Biochemist: The target is the PhnB protein from Allobranchiibius: MAISLNPYLNFKGRAREAMTFYASVLGGTPDLVTFAQFKMPVPAGEEENIMHGYLRTEKGLELMGADVPSTMQMNPVGGMTISLSGEADDDDELTAYWKGLSEGAKIDMPLEKAPWGAKFGQLTDKFGVPWLVNIQLEQPGS

The starting binder is a nanobody: QVQLVESGGGLVQAGGSLRLSCAASGSSGRFHIEGWYRQAPGKQRELVAAIHILGYIFYADSVKGRFTLSRDNAKNTVYLQMNSLKPEDTAVYYCNVYRLKDYWGQGTQVTVSS

The two are predicted to dock like this:
Amino acid sequence: MAISLNPYLNFKGRAREAMTFYASVLGGTPDLVTFAQFKMPVPAGEEENIMHGYLRTEKGLELMGADVPSTMQMNPVGGMTISLSGEADDDDELTAYWKGLSEGAKIDMPLEKAPWGAKFGQLTDKFGVPWLVNIQLEQPGS
Amino acid sequence: QVQLVESGGGLVQAGGSLRLSCAASGSSGRFHIEGWYRQAPGKQRELVAAIHILGYIFYADSVKGRFTLSRDNAKNTVYLQMNSLKPEDTAVYYCNVYRLKDYWGQGTQVTVSS
């Protein structure tokens, strides 16, 4: 594979829990490496936090994530939502993903038929990551 | 397969400078963690500096303020600028990169004389 595109999610000590949760919902087993494994100088208590995590599901979805060391500062990046989109044939699979992601989530817009002919929903998951699911039920020009 | 070519080592007087380079080939993408480790005779290999793909840079306390890690994306090359060198910096310096597994260079000798 020459080029890939995937989200890289930042956590503050919860990356192991988050990546494990996403695998339980989306499939696969996350590969996780810690700061201790690379002998990185991090504050006491952060050695077993996740320096880098990778998830590739059986359906080919990819996510990365890591814990930001407490000694590092980054400006928050906002205005992004992870989209899971498909068509009528994907309805059952996408609905299952929605149900799994909904555990402990804030439902911003319930997954329901929208005026534009799709099932659409938005949530913020229990780790603060925003998601949407869009299922196009109608084909243009038919 | 990934190959790492290290260069820039050598003999230098205390207080001098050296720039180490590590060029990676055989990779189709960027590594998630890249850096330098060193090993002096009779000692354990220790971290010198590393960069995470999100831009976080880690330095060992013993080199902070004297060494600078940088990257040239066009050349897929990681540099270690070593200033104000001390005899205790004498070691074999190893390039290390990580994507799903570790890859290591052959090592380059740095010797700092007083």
């Amino acid at each position: 594979m020459a080029i890939s595109l995937n989200p890289y999610l930042n956590f503050k000590g919860r990356a192991r829990e988050a990546m494990t949760f996403y695998a339980s919902v989306l499939g696969g087993t996350p590969d996780l490496v810690t700061f201790a494994q690379f002998k990185m100088p991090v504050p006491a208590g952060e050695e077993e936090n996740i320096m880098h995590g990778y998830l590739r599901t059986e359906k080919g979805l990819e996510l990365m994530g890591a814990d930001v060391p407490s000694t590092m500062q980054m400006n928050p990046v906002g205005g992004m939502t992870i989209s899971l989109s498909g068509e009528a044939d994907d309805d059952d699979e996408l609905t299952a993903y929605w149900k799994g992601l909904s555990e402990g989530a804030k439902i911003d817009m319930p997954l329901e038929k929208a005026p534009w002919g799709a099932k659409f929903g938005q949530l913020t998951d229990k780790f603060g990551v925003p998601w949407l699911v869009n299922i196009q039920l109608e084909q243009p020009g038919s | 397969q990934v190959q790492l070519v290290e260069s820039g080592g050598g003999l230098v007087q205390a207080g001098g400078s050296l720039r180490l380079s590590c060029a990676a080939s055989g990779s189709s993408g960027r590594f998630h963690i890249e850096g330098w480790y060193r090993q002096a005779p009779g000692k354990q290999r220790e971290l010198v500096a590393a960069i995470h793909i999100l831009g976080y840079i880690f330095y060992a306390d013993s080199v902070k303020g004297r060494f600078t890690l940088s990257r040239d994306n066009a050349k897929n090359t990681v540099y270690l600028q070593m200033n104000s060198l001390k005899p205790e910096d004498t070691a074999v310096y190893y390039c290390n990169v990580y994507r799903l597994k570790d890859y290591w260079g052959q090592g380059t000798q740095v010797t700092v004389s007083s």

Where does it sit?

Structural biologist: On a largely hydrophobic site that includes the target's helical F35 and F38, strand residues Y8, M51, H52 and M64, and loop residues M40, P41 and M72. Numbering is sequential along each chain, not by an antibody scheme, and both chains have an H52. Every binding verdict here comes from scoring predicted structures, not from measurement.

Biochemist: What do the binder mutations S28N, Y56M and Y98R do?

Structural biologist: In CDR1, S28 hydrogen-bonds to the backbone of target M1. CDR2's Y56 lies against target V68, P69, M72 and M74, and CDR3's Y98 against target V33 and F38. The variant scores below the start, which remains the baseline. No reliable pose emerges, perhaps because two interface rings go at once.

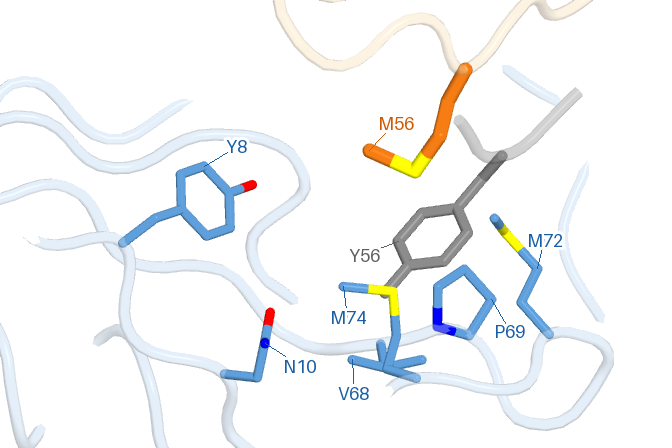
Y56M near target V68, P69, M72 and M74, with the old side chain gray, the new one orange and target residues blue. Each close-up shows one of several predicted models, with close polar atoms joined by dashes; the text follows the consensus of the predictions, so the two can differ.

Biochemist: And H32I, L54H and Y59A?

Structural biologist: CDR1's H32 hydrogen-bonds to target H52 and touches target M64. In CDR2, L54 meets target Y8 and Y59 grazes target P41. The ranking hardly moves. Binder I32 keeps only its packing against target H52, while H54 adds a hydrogen bond to target N10, so losses and gains may cancel.

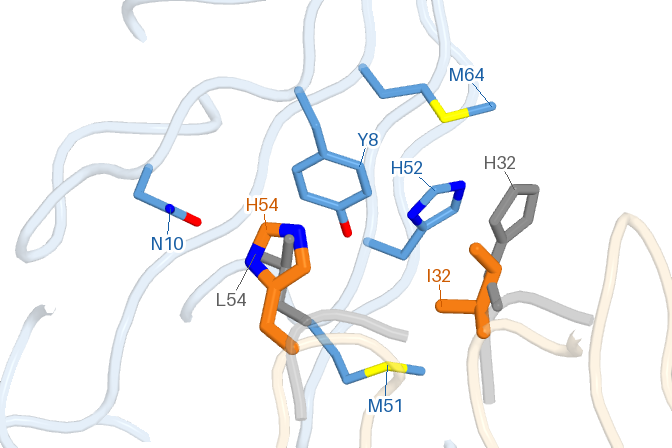
H32I and L54H with target Y8, N10, H52 and M64.

Biochemist: What about I33N, A50G and N96L?

Structural biologist: Binder I33 rests against target F38 and M51, A50 touches target M40, and N96 skims target F38. This variant is expected to be a much weaker binder, and cannot be placed with confidence. Stripping nonpolar surface from beside those methionines is a plausible cause.

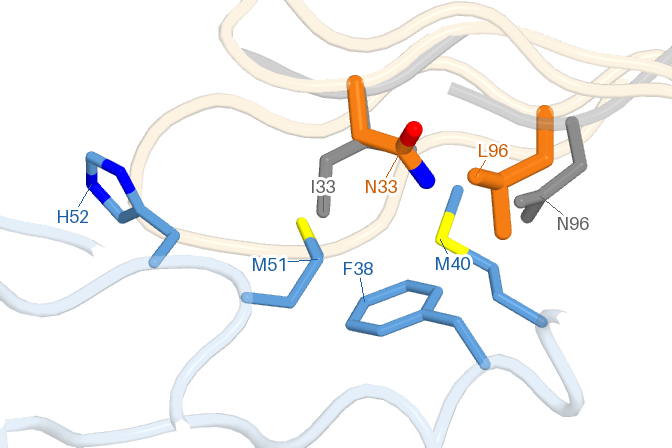
I33N and N96L with target F38, M40, M51 and H52.

Biochemist: How do Y59W, Y98F and L100F fare?

Structural biologist: Binder Y59 is peripheral, Y98 covers target V33 and F38, and CDR3's L100 meets target Y54. The variant scores level with the baseline. The new rings keep those contacts and F98 adds target H52, though some packing slips elsewhere. The hydroxyl of binder Y98 seems dispensable here.

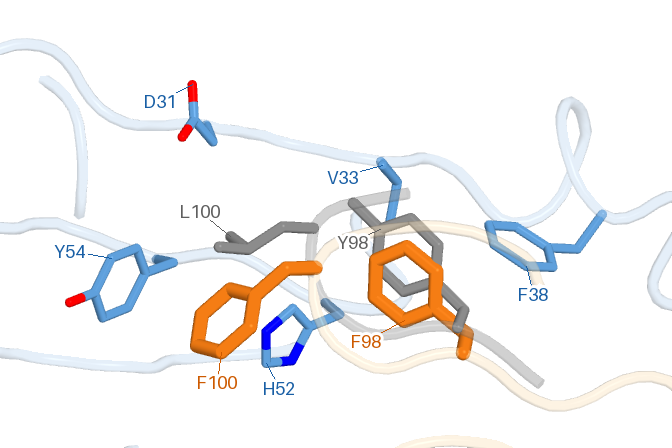
Y98F and L100F with target V33, F38, H52 and Y54.

Biochemist: And H52F with Y56F?

Structural biologist: Binder H52 packs against and hydrogen-bonds to target Y8 and M51, bonding to the latter's backbone. Y56 covers the patch around target M72. The pair underperforms in silico, with no dependable pose. Phenylalanine cannot make histidine's hydrogen bonds, which may explain it, although neither mutation is isolated.

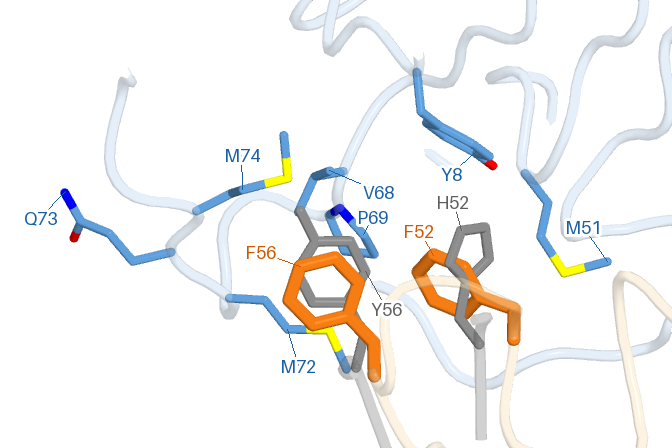
H52F and Y56F with target Y8, M51, V68 and M72.

Biochemist: What happens with L54Q and D102N?

Structural biologist: Binder L54 touches target Y8, and CDR3's D102 only brushes target F38. This variant ranks higher and becomes the baseline. Q54 keeps target Y8 and hydrogen-bonds to target N10, while N102 settles against target F38. Binder Y98 gains a hydrogen bond to target D31, and Y56 loses target V68. Removing a charge beside phenylalanine may help, as may the new bonds, but the credit cannot be divided.

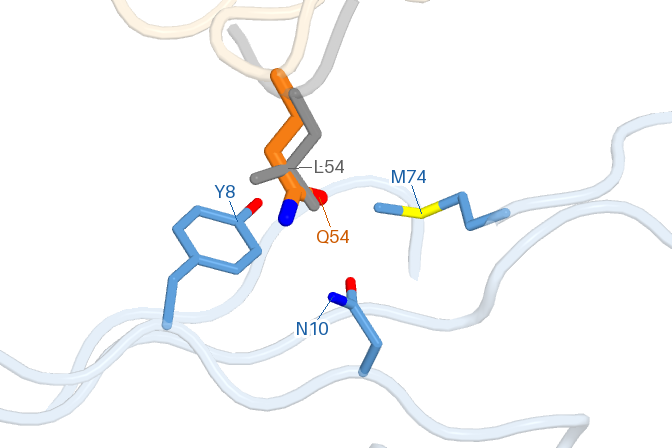
L54Q with target Y8, N10 and M74.

Biochemist: And H32L alone?

Structural biologist: Binder H32 contacts target H52 and M64, hydrogen-bonding to the former. Leucine scores far below the baseline. It touches only target H52, and the binder's links from Y98 to target D31 and from L100 to target Y54 disappear. A flat ring may fit better, yet isoleucine gives up the same direct contacts in a neutral variant, so those alone don't explain the drop.

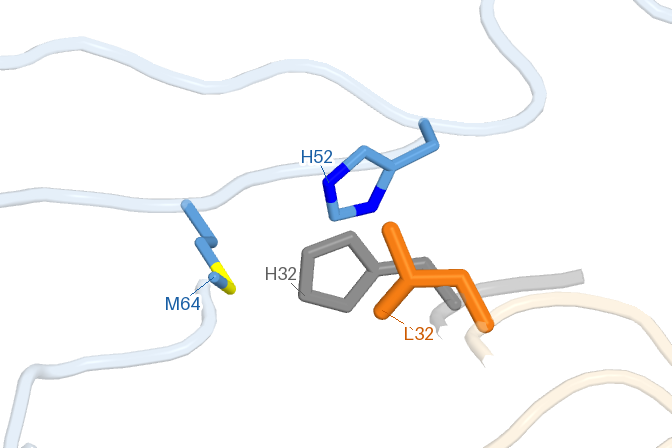
H32L with target H52 and M64.

Biochemist: What about Y56S and Y59H?

Structural biologist: Binder Y56 now touches target M72 and M74, while Y59 skirts target P41. There is no real change in rank. S56 still reaches target M72 and binder H59 stays marginal, suggesting that position 56 needs no ring.

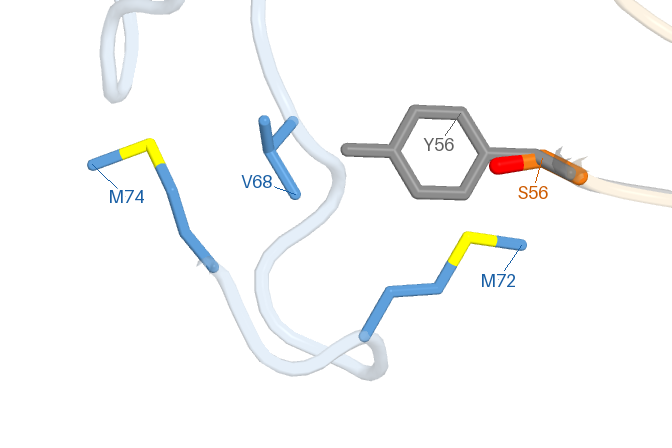
Y56S with target V68, M72 and M74.

Biochemist: And Y56R?

Structural biologist: It replaces that same tyrosine on target M72 and M74. The variant outperforms the baseline in silico and is carried forward. R56 lies against target V68 and M72, although binder H32 loses its hydrogen bond to target H52, and N102 its packing with target F38. Arginine's long stem may suit this nonpolar patch while its charged tip stays solvated.

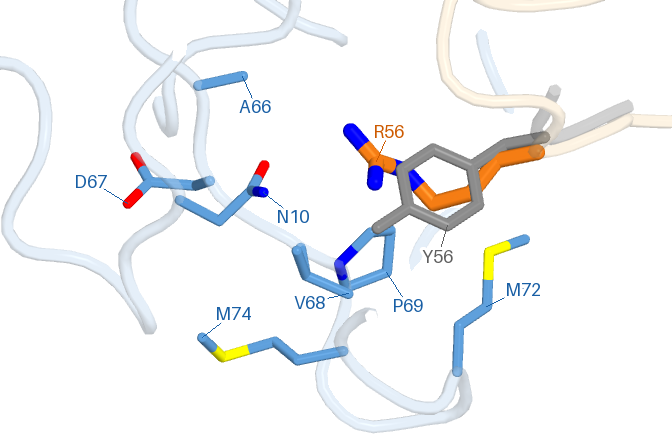
Y56R with target D67, V68, M72 and M74.

Biochemist: How does L100Y do?

Structural biologist: Binder L100 leans on target Y54. The result is essentially a tie, so leucine stays. Tyrosine meets the same partner, and its ring apparently adds little.

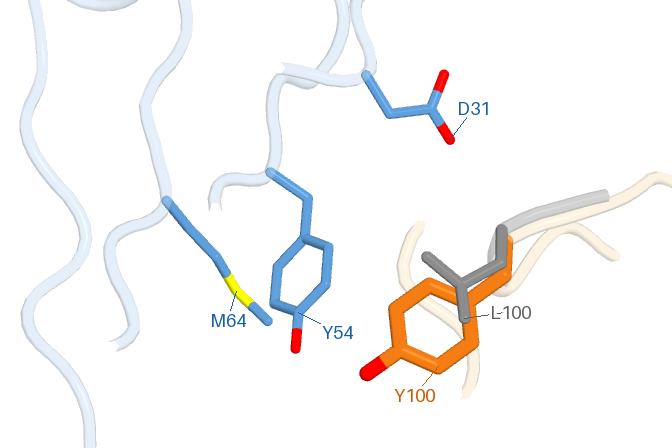
L100Y with target D31, Y54 and M64.

Biochemist: And Q54N with F58G?

Structural biologist: Binder Q54 engages target Y8 and N10, and CDR2's F58 nestles among target F35, M40, P41, M51, P69 and M72. The variant ranks far lower and has no trustworthy pose. Glycine would leave that hydrophobic pocket empty, a likely cause, though the shorter asparagine could contribute.

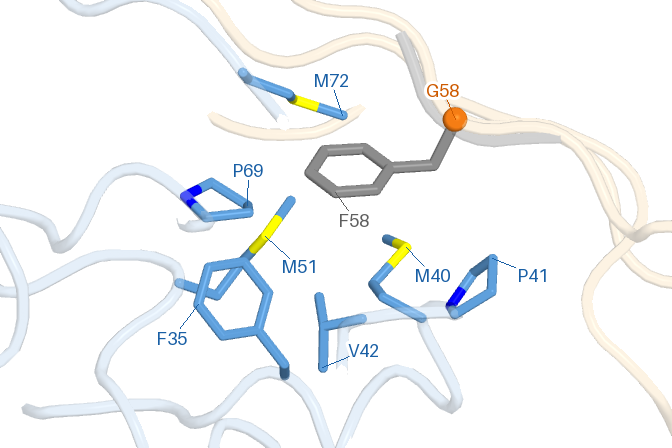
F58G, laid onto the earlier design's pose, with target F35, M40, P69 and M72.

Biochemist: What about H32W and F58L?

Structural biologist: Binder H32 touches target H52 and M64, and F58 fills the pocket just described. By the score, the variant is inferior. W32 adds target Y54, but L58 retains only target F35, M40 and M72. Leucine may underfill the pocket, or tryptophan may be too bulky.

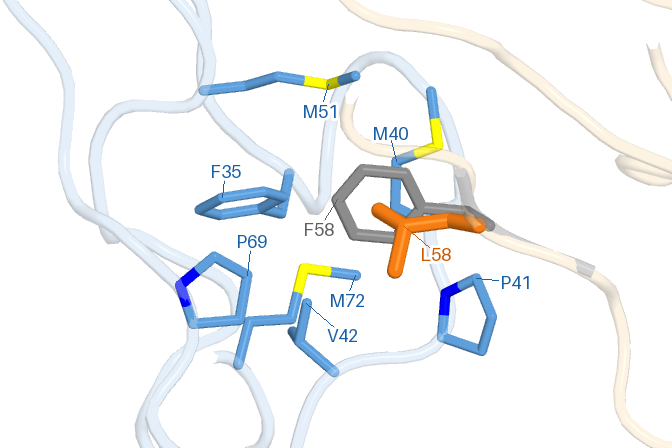
F58L with target F35, M40, P41, M51, P69 and M72.

Biochemist: And I53P with R56G?

Structural biologist: CDR2's I53 scarcely reaches target Y8, while R56 lies on target V68 and M72. A much weaker binder is predicted. P53 gains contact with target Y8 and H52, but binder G56 has no stable partner and F58 loses target M51. Proline and glycine together may distort CDR2, besides removing arginine's packing.

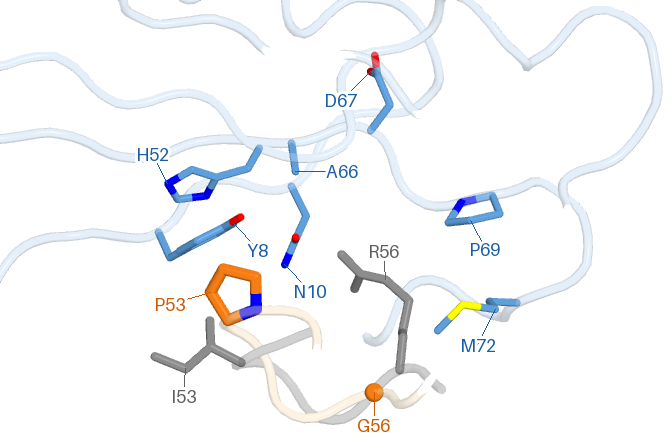
I53P and R56G with target Y8, H52 and M72.

Biochemist: What does S28T do?

Structural biologist: Binder S28 touches target M1. The variant scores about the same, and serine stays. Threonine keeps that contact, its extra methyl seemingly making no difference.

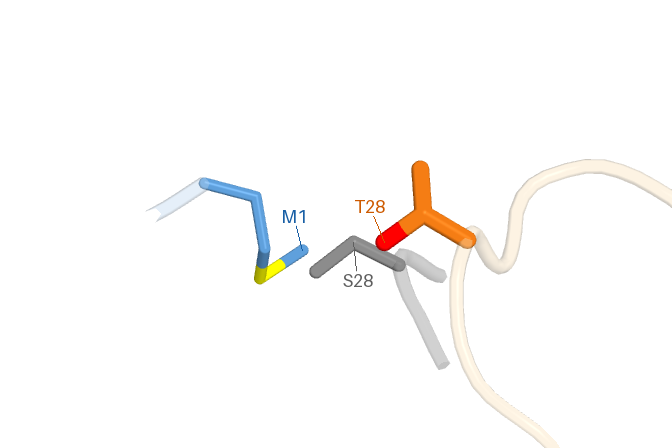
S28T with target M1.

Biochemist: How about H32F, I33A and I57L?

Structural biologist: Binder H32 meets target H52 and M64, I33 meets target F38 and M51, and CDR2's I57 grazes target M72. This variant scores above the baseline and replaces it. F32 spans target Y8, H52 and M64, A33 keeps only target M51, and binder L57 stays peripheral. N102 regains target F38, while some packing against target M40 and M51 is lost. A smaller neighbour may let the phenyl ring settle, but no variant separates these mutations.

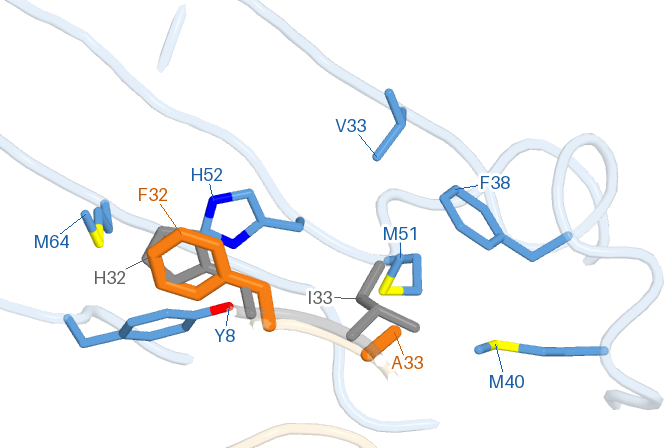
H32F and I33A with target Y8, F38, M51, H52 and M64.

Biochemist: And F58L, Y59W and Y98K?

Structural biologist: Binder F58 contacts target F35, M40, P69 and M72, Y59 brushes target P41, and Y98 covers target V33, F38 and H52. The variant underperforms heavily in silico, with no convincing pose. W59 is tolerated in an earlier variant, so suspicion falls on losing the other two rings and putting a charge on a nonpolar patch.

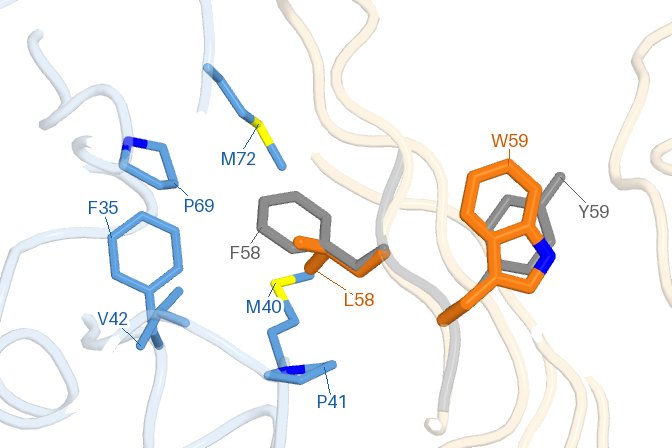
F58L and Y59W, laid onto the earlier design's pose, with target F35, M40, P41 and M72.

Biochemist: What about F32Y, H52R and Q54F?

Structural biologist: All three binder residues touch target Y8. F32 also meets target H52 and M64, and binder H52 hydrogen-bonds to target Y8 and the M51 backbone. The variant ranks far below the baseline, and its placement is uncertain. Arginine may fail to reproduce histidine's bonding geometry, or three larger side chains may crowd target Y8.

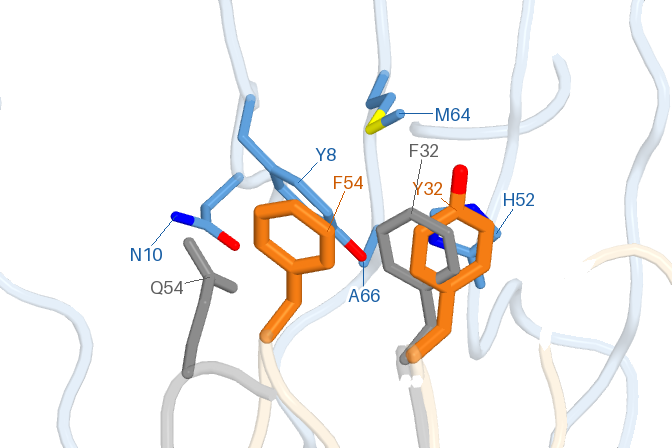
F32Y and Q54F, laid onto the earlier design's pose, with target Y8, N10, H52 and M64.

Biochemist: Which design is best overall?

Structural biologist: The one carrying H32F, I33A, L54Q, Y56R, I57L and D102N. It ranks far above the start, with a confidently predicted interface. Its sequence is: QVQLVESGGGLVQAGGSLRLSCAASGSSGRFFAEGWYRQAPGKQRELVAAIHIQGRLFYADSVKGRFTLSRDNAKNTVYLQMNSLKPEDTAVYYCNVYRLKNYWGQGTQVTVSS

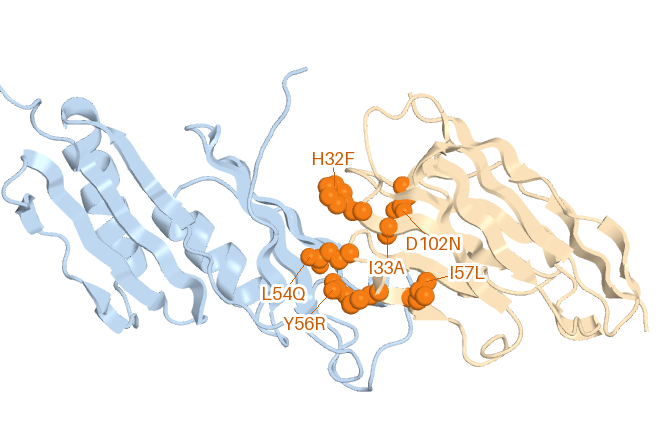
The final complex, with the target pale blue, the binder pale orange and side chains that differ from the start as orange spheres.

Biochemist: So what does this target want from a binder?

Structural biologist: The predictions favor aromatic rings on three patches: binder F58 among target F35, M40, P69 and M72; F32 across target Y8, H52 and M64; and tyrosine or phenylalanine at binder 98 over target V33 and F38. They also favor keeping binder H52, with its hydrogen bonds to target Y8 and the M51 backbone. The binder's framework residues Y37, R45 and L47 add a hold on the target stretch from F38 to P41.

Around that core, they prefer binder R56 along target V68 and M72 and, as a pair, the neutral amides Q54 and N102. Binder positions 28, 59 and 100 tolerate the substitutions tried without gain. On the binder, the clearest thing to avoid is leucine at 32. Combined mutations also argue, less directly, against shrinking F58, replacing H52, placing a positive charge at 98, or introducing glycine or proline into CDR2.